Engineer: The target is an XRE family transcriptional regulator from Chromobacterium, possibly just one domain of it: MKLNTMTAQERKALAEAAGTDHVYLYQCGAGLRKPSPDLCRRIVKADPRFLLSDLRPDIWDANTSVAVSSNDECMNSEVQS

The starting binder is an antibody Fv, numbered sequentially along each chain: VH: EVQLVESGGGLVQPGGSLRLSCAASGFTVDKYWMHWVRQAPGKGLEWVASIHPEQDITSYADSVKGRFTISADTSKNTAYLQMNSLRAEDTAVYYCARGFGADVPVPYARLFMAYWGQGTLVTVSS VL: DIQMTQSPSSLSASVGDRVTITCRASQSIGDNLAWYQQKPGKAPKLLIYSASTLQSGVPSRFSGSRSGTDFTLTISSLQPEDFATYYCQQLDGHLIFTFGQGTKVEIK

Predicted complex (target, then binder):
Amino acid sequence: MKLNTMTAQERKALAEAAGTDHVYLYQCGAGLRKPSPDLCRRIVKADPRFLLSDLRPDIWDANTSVAVSSNDECMNSEVQS
Amino acid sequence: EVQLVESGGGLVQPGGSLRLSCAASGFTVDKYWMHWVRQAPGKGLEWVASIHPEQDITSYADSVKGRFTISADTSKNTAYLQMNSLRAEDTAVYYCARGFGADVPVPYARLFMAYWGQGTLVTVSS
Amino acid sequence: DIQMTQSPSSLSASVGDRVTITCRASQSIGDNLAWYQQKPGKAPKLLIYSASTLQSGVPSRFSGSRSGTDFTLTISSLQPEDFATYYCQQLDGHLIFTFGQGTKVEIK
């Protein structure tokens, strides 16, 4: 899922849910600004269609963003449970 | 054919108001970044304001914030610049410009001013 | 705020000359820079965007490049129709545009 594919209505709804500004999300999607790691986590929480690697591929690869906590803890918990 | 035609310029006293219009043809204004750029006589270019109507985003130069308002009316296919509290330093030719469309795949590049009108003169003088 | 320093403010050249015009940004702006040409009494015309991408219909003698925060517009072989004023323009991350002061290219 990419920010630059969102309509204005979708982006405003995401901004409200993630606790940010819809103009700031536009700037990020356009490649003018980069969302902080904390904002990336709030976006993924608000809209699970996003991966952390969609928002900041320079910080997370696709495998790392599947595990939002970046460790085997979630996967190990599933195995133990 | 993309065309932009500015109108509404004229002579106005300091403290007065004017509304500039940018009538568009060959495209729908709501799908594009629209810009106002001004040029004082014998001087360089100065960006004033921008709007993307569909994205509901506006941006203003610090020199005009609080005094100027950019808007668009999709039903008339026209962008506007409402200019209030005019000052002598606002005297300029005002150009309307349009960004690129979706045929340019890089979104930030769509903001650069690909098409220009021929301008309308605003003179602010006592 | 990002400052753009454009140089020179004017230059004289002959047809066939190679001409370079420089803009320097006070901070890194990536490739968020465009070049415009303006002839007296006319609206500006976009030449180059994204630092080096040539606009459709612009002759190939025009080129743009970036080295760090230094941006260059080059005309490889000046033609009579190229005598004009040239402006760089940056776009910052907050959707603020800034133009350089302009460079007037005159016939020698």

Where does it sit?

Analyst: On a mostly helical patch. The target offers V23, Y26, A30 and the loop residue L32 for packing, along with positive charges at R11, K12 and R33. All structures here, and all verdicts on whether binding rises, falls or holds, are computed rather than measured.

Engineer: What happens with heavy-chain Y108W in CDR-H3 and light-chain N32Y in CDR-L1?

Analyst: The mutant scores above the start and becomes the running best. Tryptophan keeps the backbone hydrogen bond to target A30 and extends the packing from L32 to A30 and G31. Where asparagine only grazed target L32, the light-chain tyrosine rests against it and hydrogen-bonds to the G31 backbone. Larger rings probably cover this loop better, though either swap could be responsible.

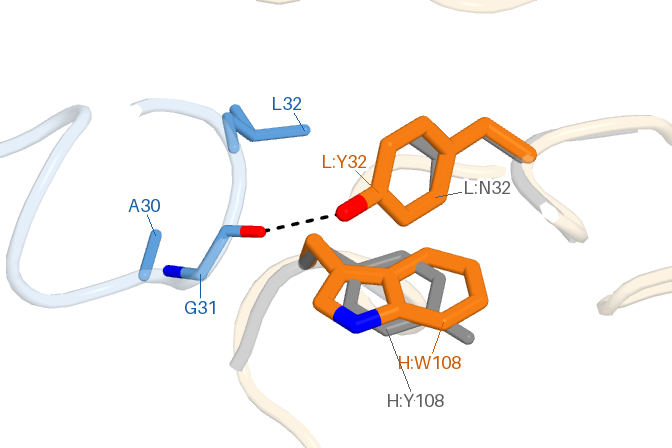
Heavy-chain Y108W and light-chain N32Y beside target A30, G31 and L32, with old side chains gray, new ones orange and target residues blue. Each close-up shows one of several predicted models, with close polar atoms joined by dashes; the description keeps to bonds found in a majority of the models.

Engineer: And heavy-chain D56S in CDR-H2 with light-chain L95V in CDR-L3?

Analyst: That ranks lower, and the binder sits differently. The aspartate's salt bridge to target K12 disappears, leaving serine brushing K45. Leucine lay against target Y26, Q27 and L32, whereas valine meets P48. The original pair may help hold the binder in place.

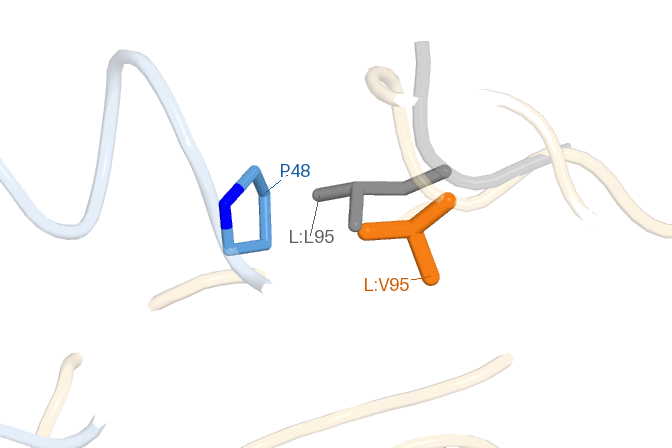
Light-chain L95V near target P48, with the old binder laid onto the new pose.

Engineer: How about heavy-chain I57F in CDR-H2 with light-chain Y32I?

Analyst: A large predicted loss, with no reliable placement of the binder. Heavy-chain I57 fitted against target V23 and Y26, where phenylalanine may be too bulky. Isoleucine on the light chain also lacks tyrosine's hydroxyl for bonding to target G31.

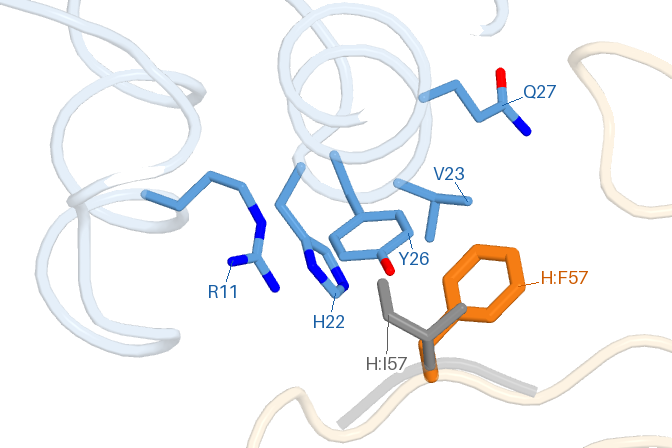
Heavy-chain I57F laid onto the earlier pose, among target R11, H22, V23, Y26 and Q27.

Engineer: What do light-chain D92W and G93D do in CDR-L3?

Analyst: Together they score far below the running best. Both original residues only skimmed the target around L32, and the mutant's pose is uncertain, so contacts don't explain it. The binder's loop may need glycine's flexibility.

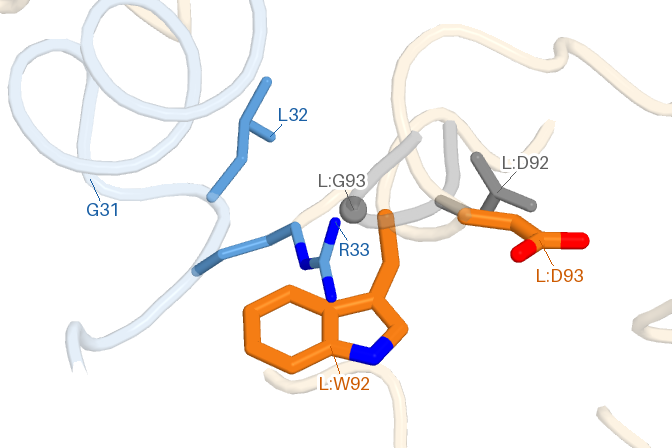
Light-chain D92W and G93D laid onto the earlier pose, beside target G31, L32 and R33.

Engineer: Take heavy-chain W33L in CDR-H1 with light-chain L91I in CDR-L3.

Analyst: It ranks far lower, and no dependable pose emerges. Tryptophan both packed against target Y26 and hydrogen-bonded to it, and leucine's side chain cannot make that bond. Light-chain L91 leaned on target L32, where isoleucine's earlier branching may fit poorly.

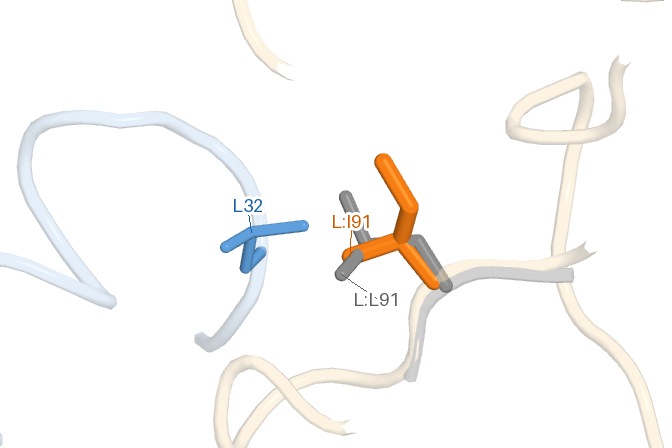
Light-chain L91I laid onto the earlier pose, next to target L32.

Engineer: And light-chain L91V with G93S?

Analyst: This is also a large predicted loss, without a trustworthy pose. Valine may fall short of target L32, which leucine reached. Serine replaces a glycine that lightly touched target Q27, L32 and R33, and may restrict the backbone.

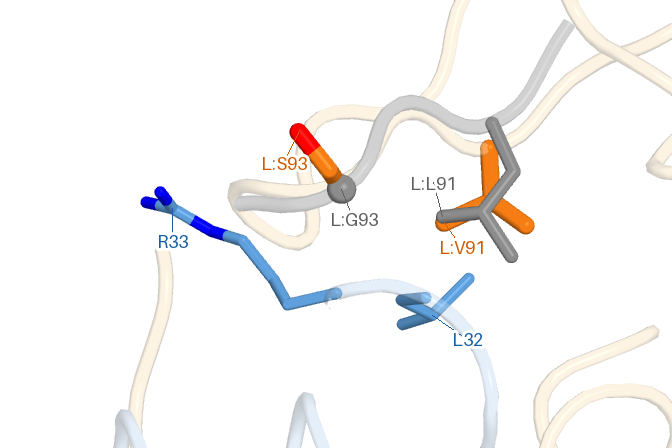
Light-chain L91V and G93S beside target L32 and R33.

Engineer: What about heavy-chain W108V and L111Q, both in CDR-H3?

Analyst: The mutant scores far below the running best. Valine retains the backbone bond to target A30 and the contact with L32, but gives up the ring's packing against A30 and G31. Glutamine, like the leucine before it, makes only glancing contact. Lost coverage could explain the drop, as could a polar group near a hydrophobic patch.

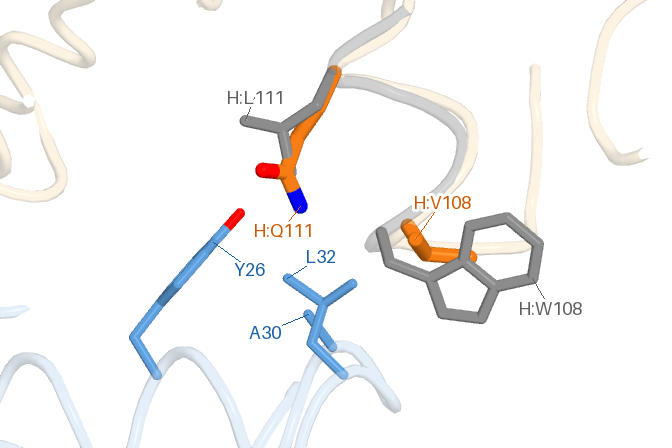
Heavy-chain W108V and L111Q near target Y26, A30 and L32, with the old binder laid onto the new pose.

Engineer: How does heavy-chain Q55E in CDR-H2 fare with light-chain H94Y in CDR-L3?

Analyst: It brings a predicted gain, and both swaps carry forward. Glutamine hydrogen-bonded to target R11, while glutamate forms a salt bridge with it, keeps Y26, and adds packing on A8 and a backbone hydrogen bond to H22. Heavy-chain D56 gains a backbone bond to H22 too. Tyrosine still lies against target R33 but loses histidine's hydrogen bond, and light-chain L95 slips off target Y26 and L32. The charge pairing plausibly outweighs those losses.

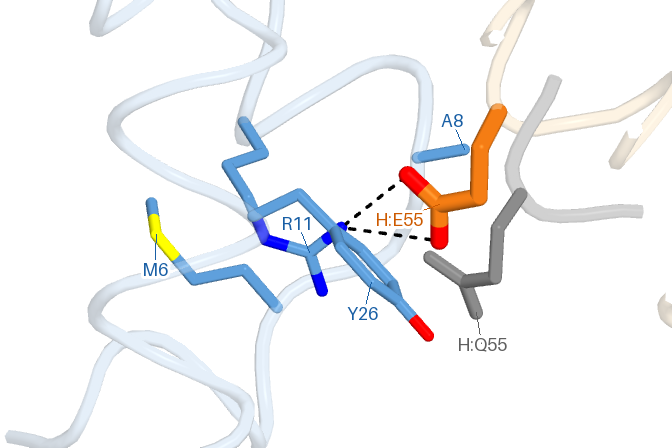
Heavy-chain Q55E among target M6, A8, R11 and Y26.

Engineer: Suppose those positions change again, to heavy-chain E55D and light-chain Y94W?

Analyst: That ranks lower. Aspartate keeps the salt bridge to target R11 but loses A8, Y26 and H22. Tryptophan meets target R33 as tyrosine did, and light-chain L95 regains target L32. This suggests that glutamate's length matters alongside its charge.

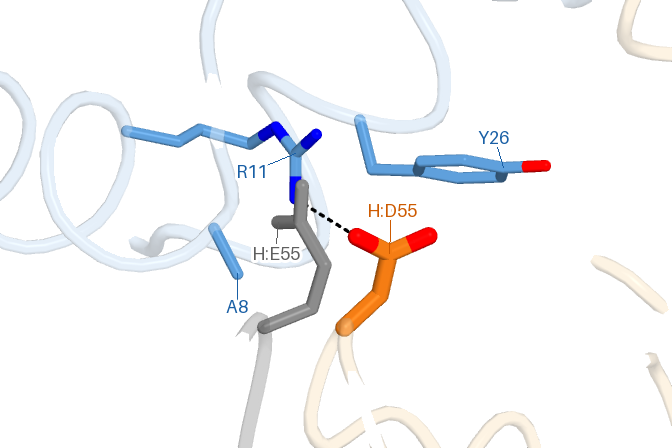
Heavy-chain E55D beside target A8, R11 and Y26.

Engineer: What does heavy-chain P107T in CDR-H3 do alone?

Analyst: It scores above the running best and replaces it. Both residues sit against target A30, so the contacts offer no explanation. Releasing proline's backbone constraint may let the loop settle better.

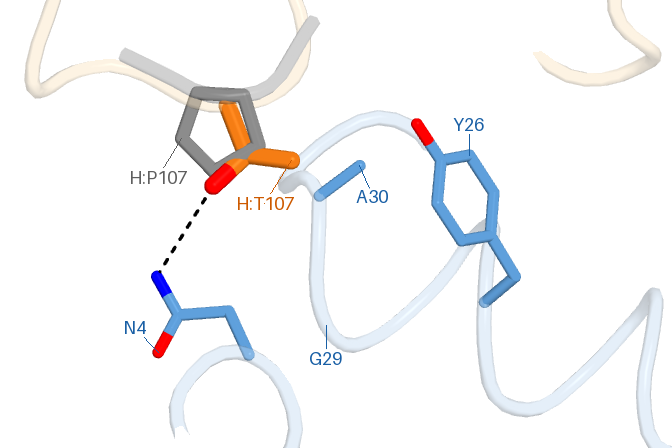
Heavy-chain P107T near target N4, Y26, G29 and A30.

Engineer: And heavy-chain V106E in CDR-H3 with light-chain F97L in CDR-L3?

Analyst: The pair ranks higher and is kept. Neither position contacts the target steadily, before or after, so the effect is probably indirect. Heavy-chain T107 and light-chain L95 now press against target Y26, while heavy-chain W108 loses its backbone bond to A30 and its packing on G31.

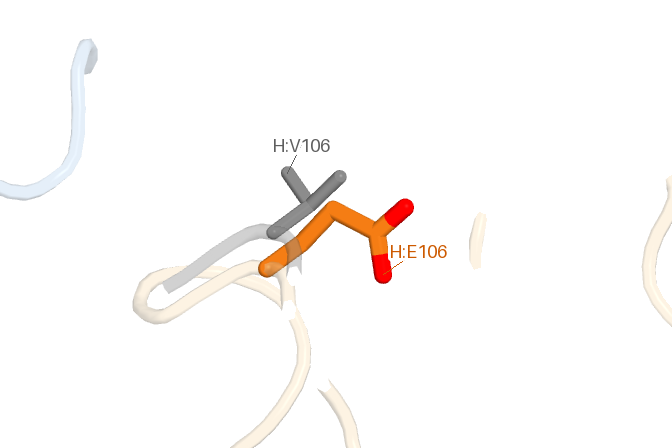
Heavy-chain V106E, with no target residue close enough to draw.

Engineer: What comes of heavy-chain W33V and E55I?

Analyst: A large predicted loss, with the binder's position unresolved. Valine cannot reproduce tryptophan's broad contact and hydrogen bond with target Y26, and isoleucine has no charge to pair with R11. Either could account for it.

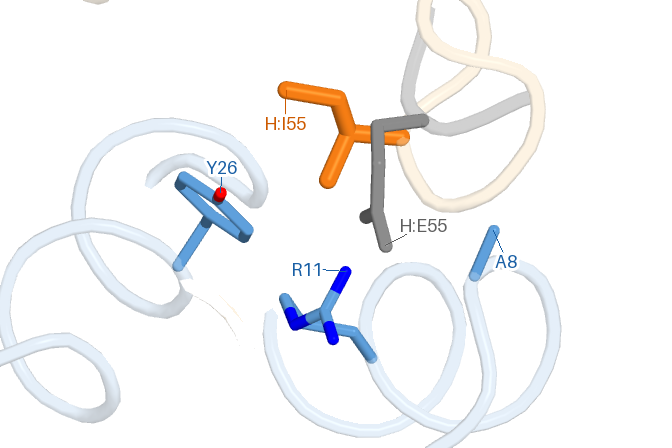
Heavy-chain E55I beside target A8, R11 and Y26.

Engineer: How about heavy-chain D56E with light-chain G93L?

Analyst: It scores below the running best. Glutamate preserves the salt bridge to target K12 and the backbone bond to H22, but no longer packs against K12. Leucine makes fuller contact with target L32 and R33 than glycine did. The longer acid may fit less snugly, or leucine may strain its loop.

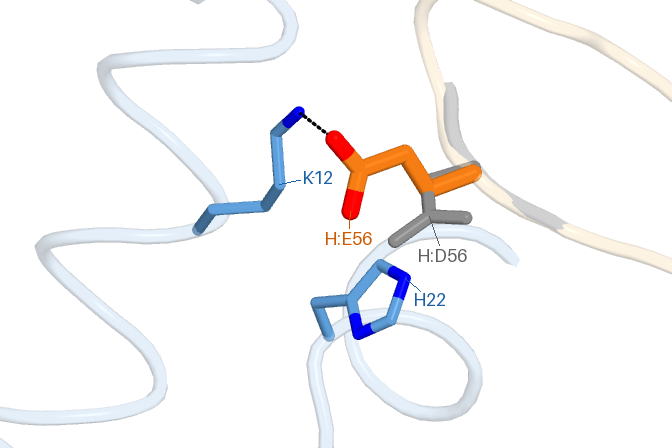
Heavy-chain D56E next to target K12 and H22.

Engineer: And heavy-chain D56Y with light-chain L95S?

Analyst: That mutant ranks far lower and has no convincing pose. Tyrosine removes the charge that paired with target K12, and small, polar serine is unlikely to replace leucine's packing against target Y26 and Q27.

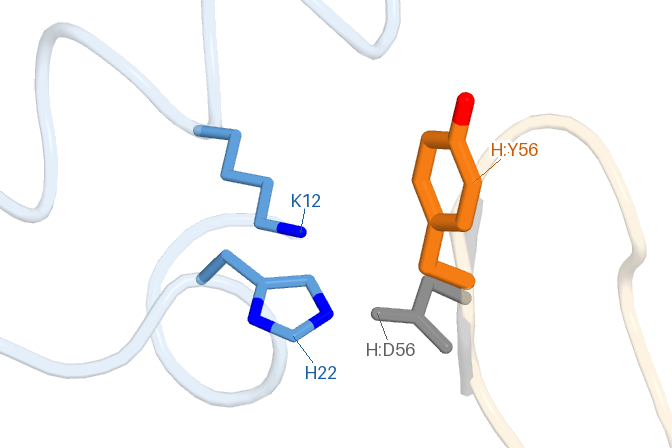
Heavy-chain D56Y next to target K12 and H22.

Engineer: What about heavy-chain D56R with light-chain D92N?

Analyst: The predicted loss is large. The backbone bond to target H22 survives, but arginine puts a positive charge beside K12, where there was a salt bridge. Asparagine just grazes target L32, as aspartate did. Repulsion is a likely contributor, though the swaps aren't separated.

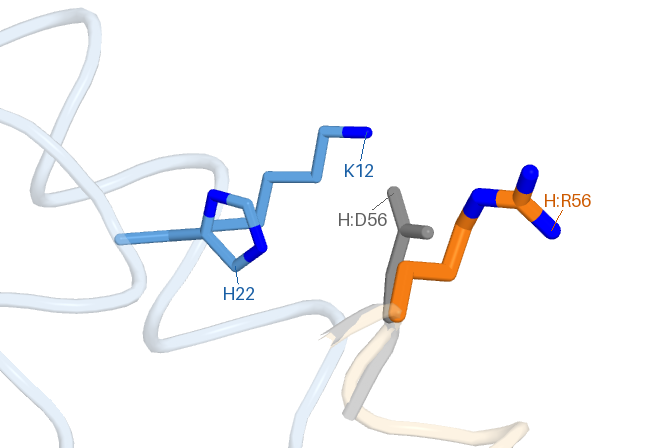
Heavy-chain D56R next to target K12 and H22.

Engineer: And heavy-chain E55F with light-chain G93L?

Analyst: It scores far below the running best. Phenylalanine keeps only target Y26, losing A8, R11 and H22, and heavy-chain D56 loses its H22 bond as well. Leucine again lies against target L32 and R33. The other mutant carrying G93L fell less, which suggests that removing this glutamate is costly.

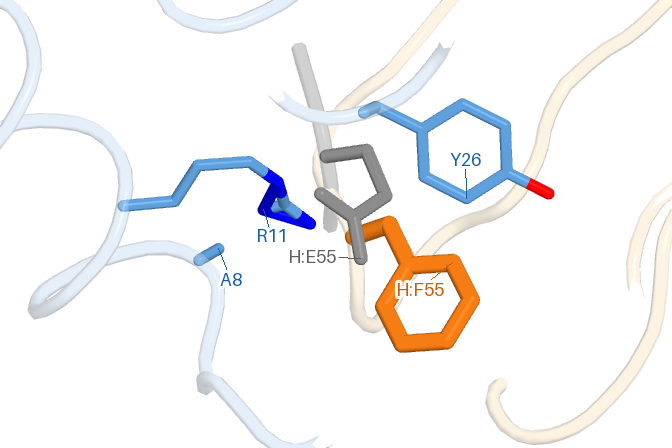
Heavy-chain E55F beside target A8, R11 and Y26.

Engineer: What happens with heavy-chain L111Y and light-chain L91Y?

Analyst: They rank far lower, with no secure placement. The heavy-chain leucine scarcely reached target Y26, while the light-chain one nestled against target L32. There may be too little room for tyrosine at one or both positions.

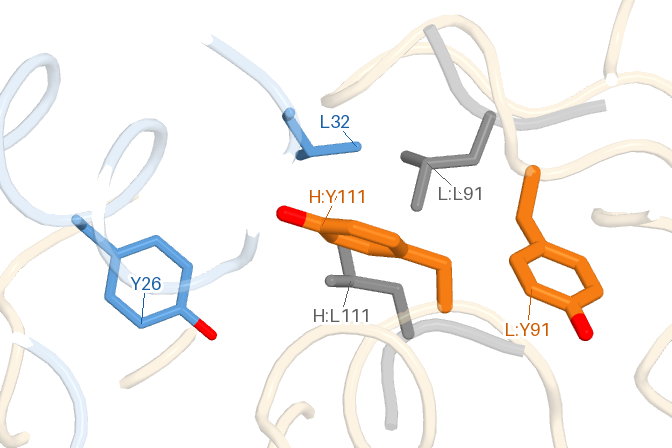
Heavy-chain L111Y and light-chain L91Y near target Y26 and L32.

Engineer: Which design comes out on top?

Analyst: The one carrying heavy-chain Q55E, V106E, P107T and Y108W, plus light-chain N32Y, H94Y and F97L. It scores far above the start, with a confidently predicted interface: VH: EVQLVESGGGLVQPGGSLRLSCAASGFTVDKYWMHWVRQAPGKGLEWVASIHPEEDITSYADSVKGRFTISADTSKNTAYLQMNSLRAEDTAVYYCARGFGADVPETWARLFMAYWGQGTLVTVSS VL: DIQMTQSPSSLSASVGDRVTITCRASQSIGDYLAWYQQKPGKAPKLLIYSASTLQSGVPSRFSGSRSGTDFTLTISSLQPEDFATYYCQQLDGYLILTFGQGTKVEIK

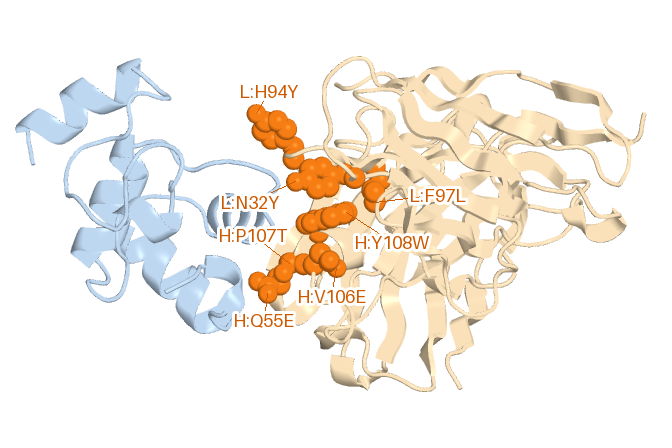
The whole final complex, with the target pale blue, the binder pale orange and side chains that differ from the start as orange spheres.

Engineer: So what does this target want from a binder?

Analyst: The predictions favor acids facing target R11 and K12: glutamate at heavy-chain 55 for its reach, and aspartate at 56. Around target Y26, they favor hydrogen-bonding heavy-chain W33, aliphatic heavy-chain I57 and light-chain L95, and threonine over proline at heavy-chain 107. The target's stretch from A30 to R33 suits aromatic rings at heavy-chain 108 and light-chain 32 and 94, with leucine at light-chain 91.

They argue against removing or reversing those two acids, shrinking the main packing residues, or replacing light-chain L91 or G93. Because most swaps come in pairs, only heavy-chain P107T has a predicted benefit shown on its own.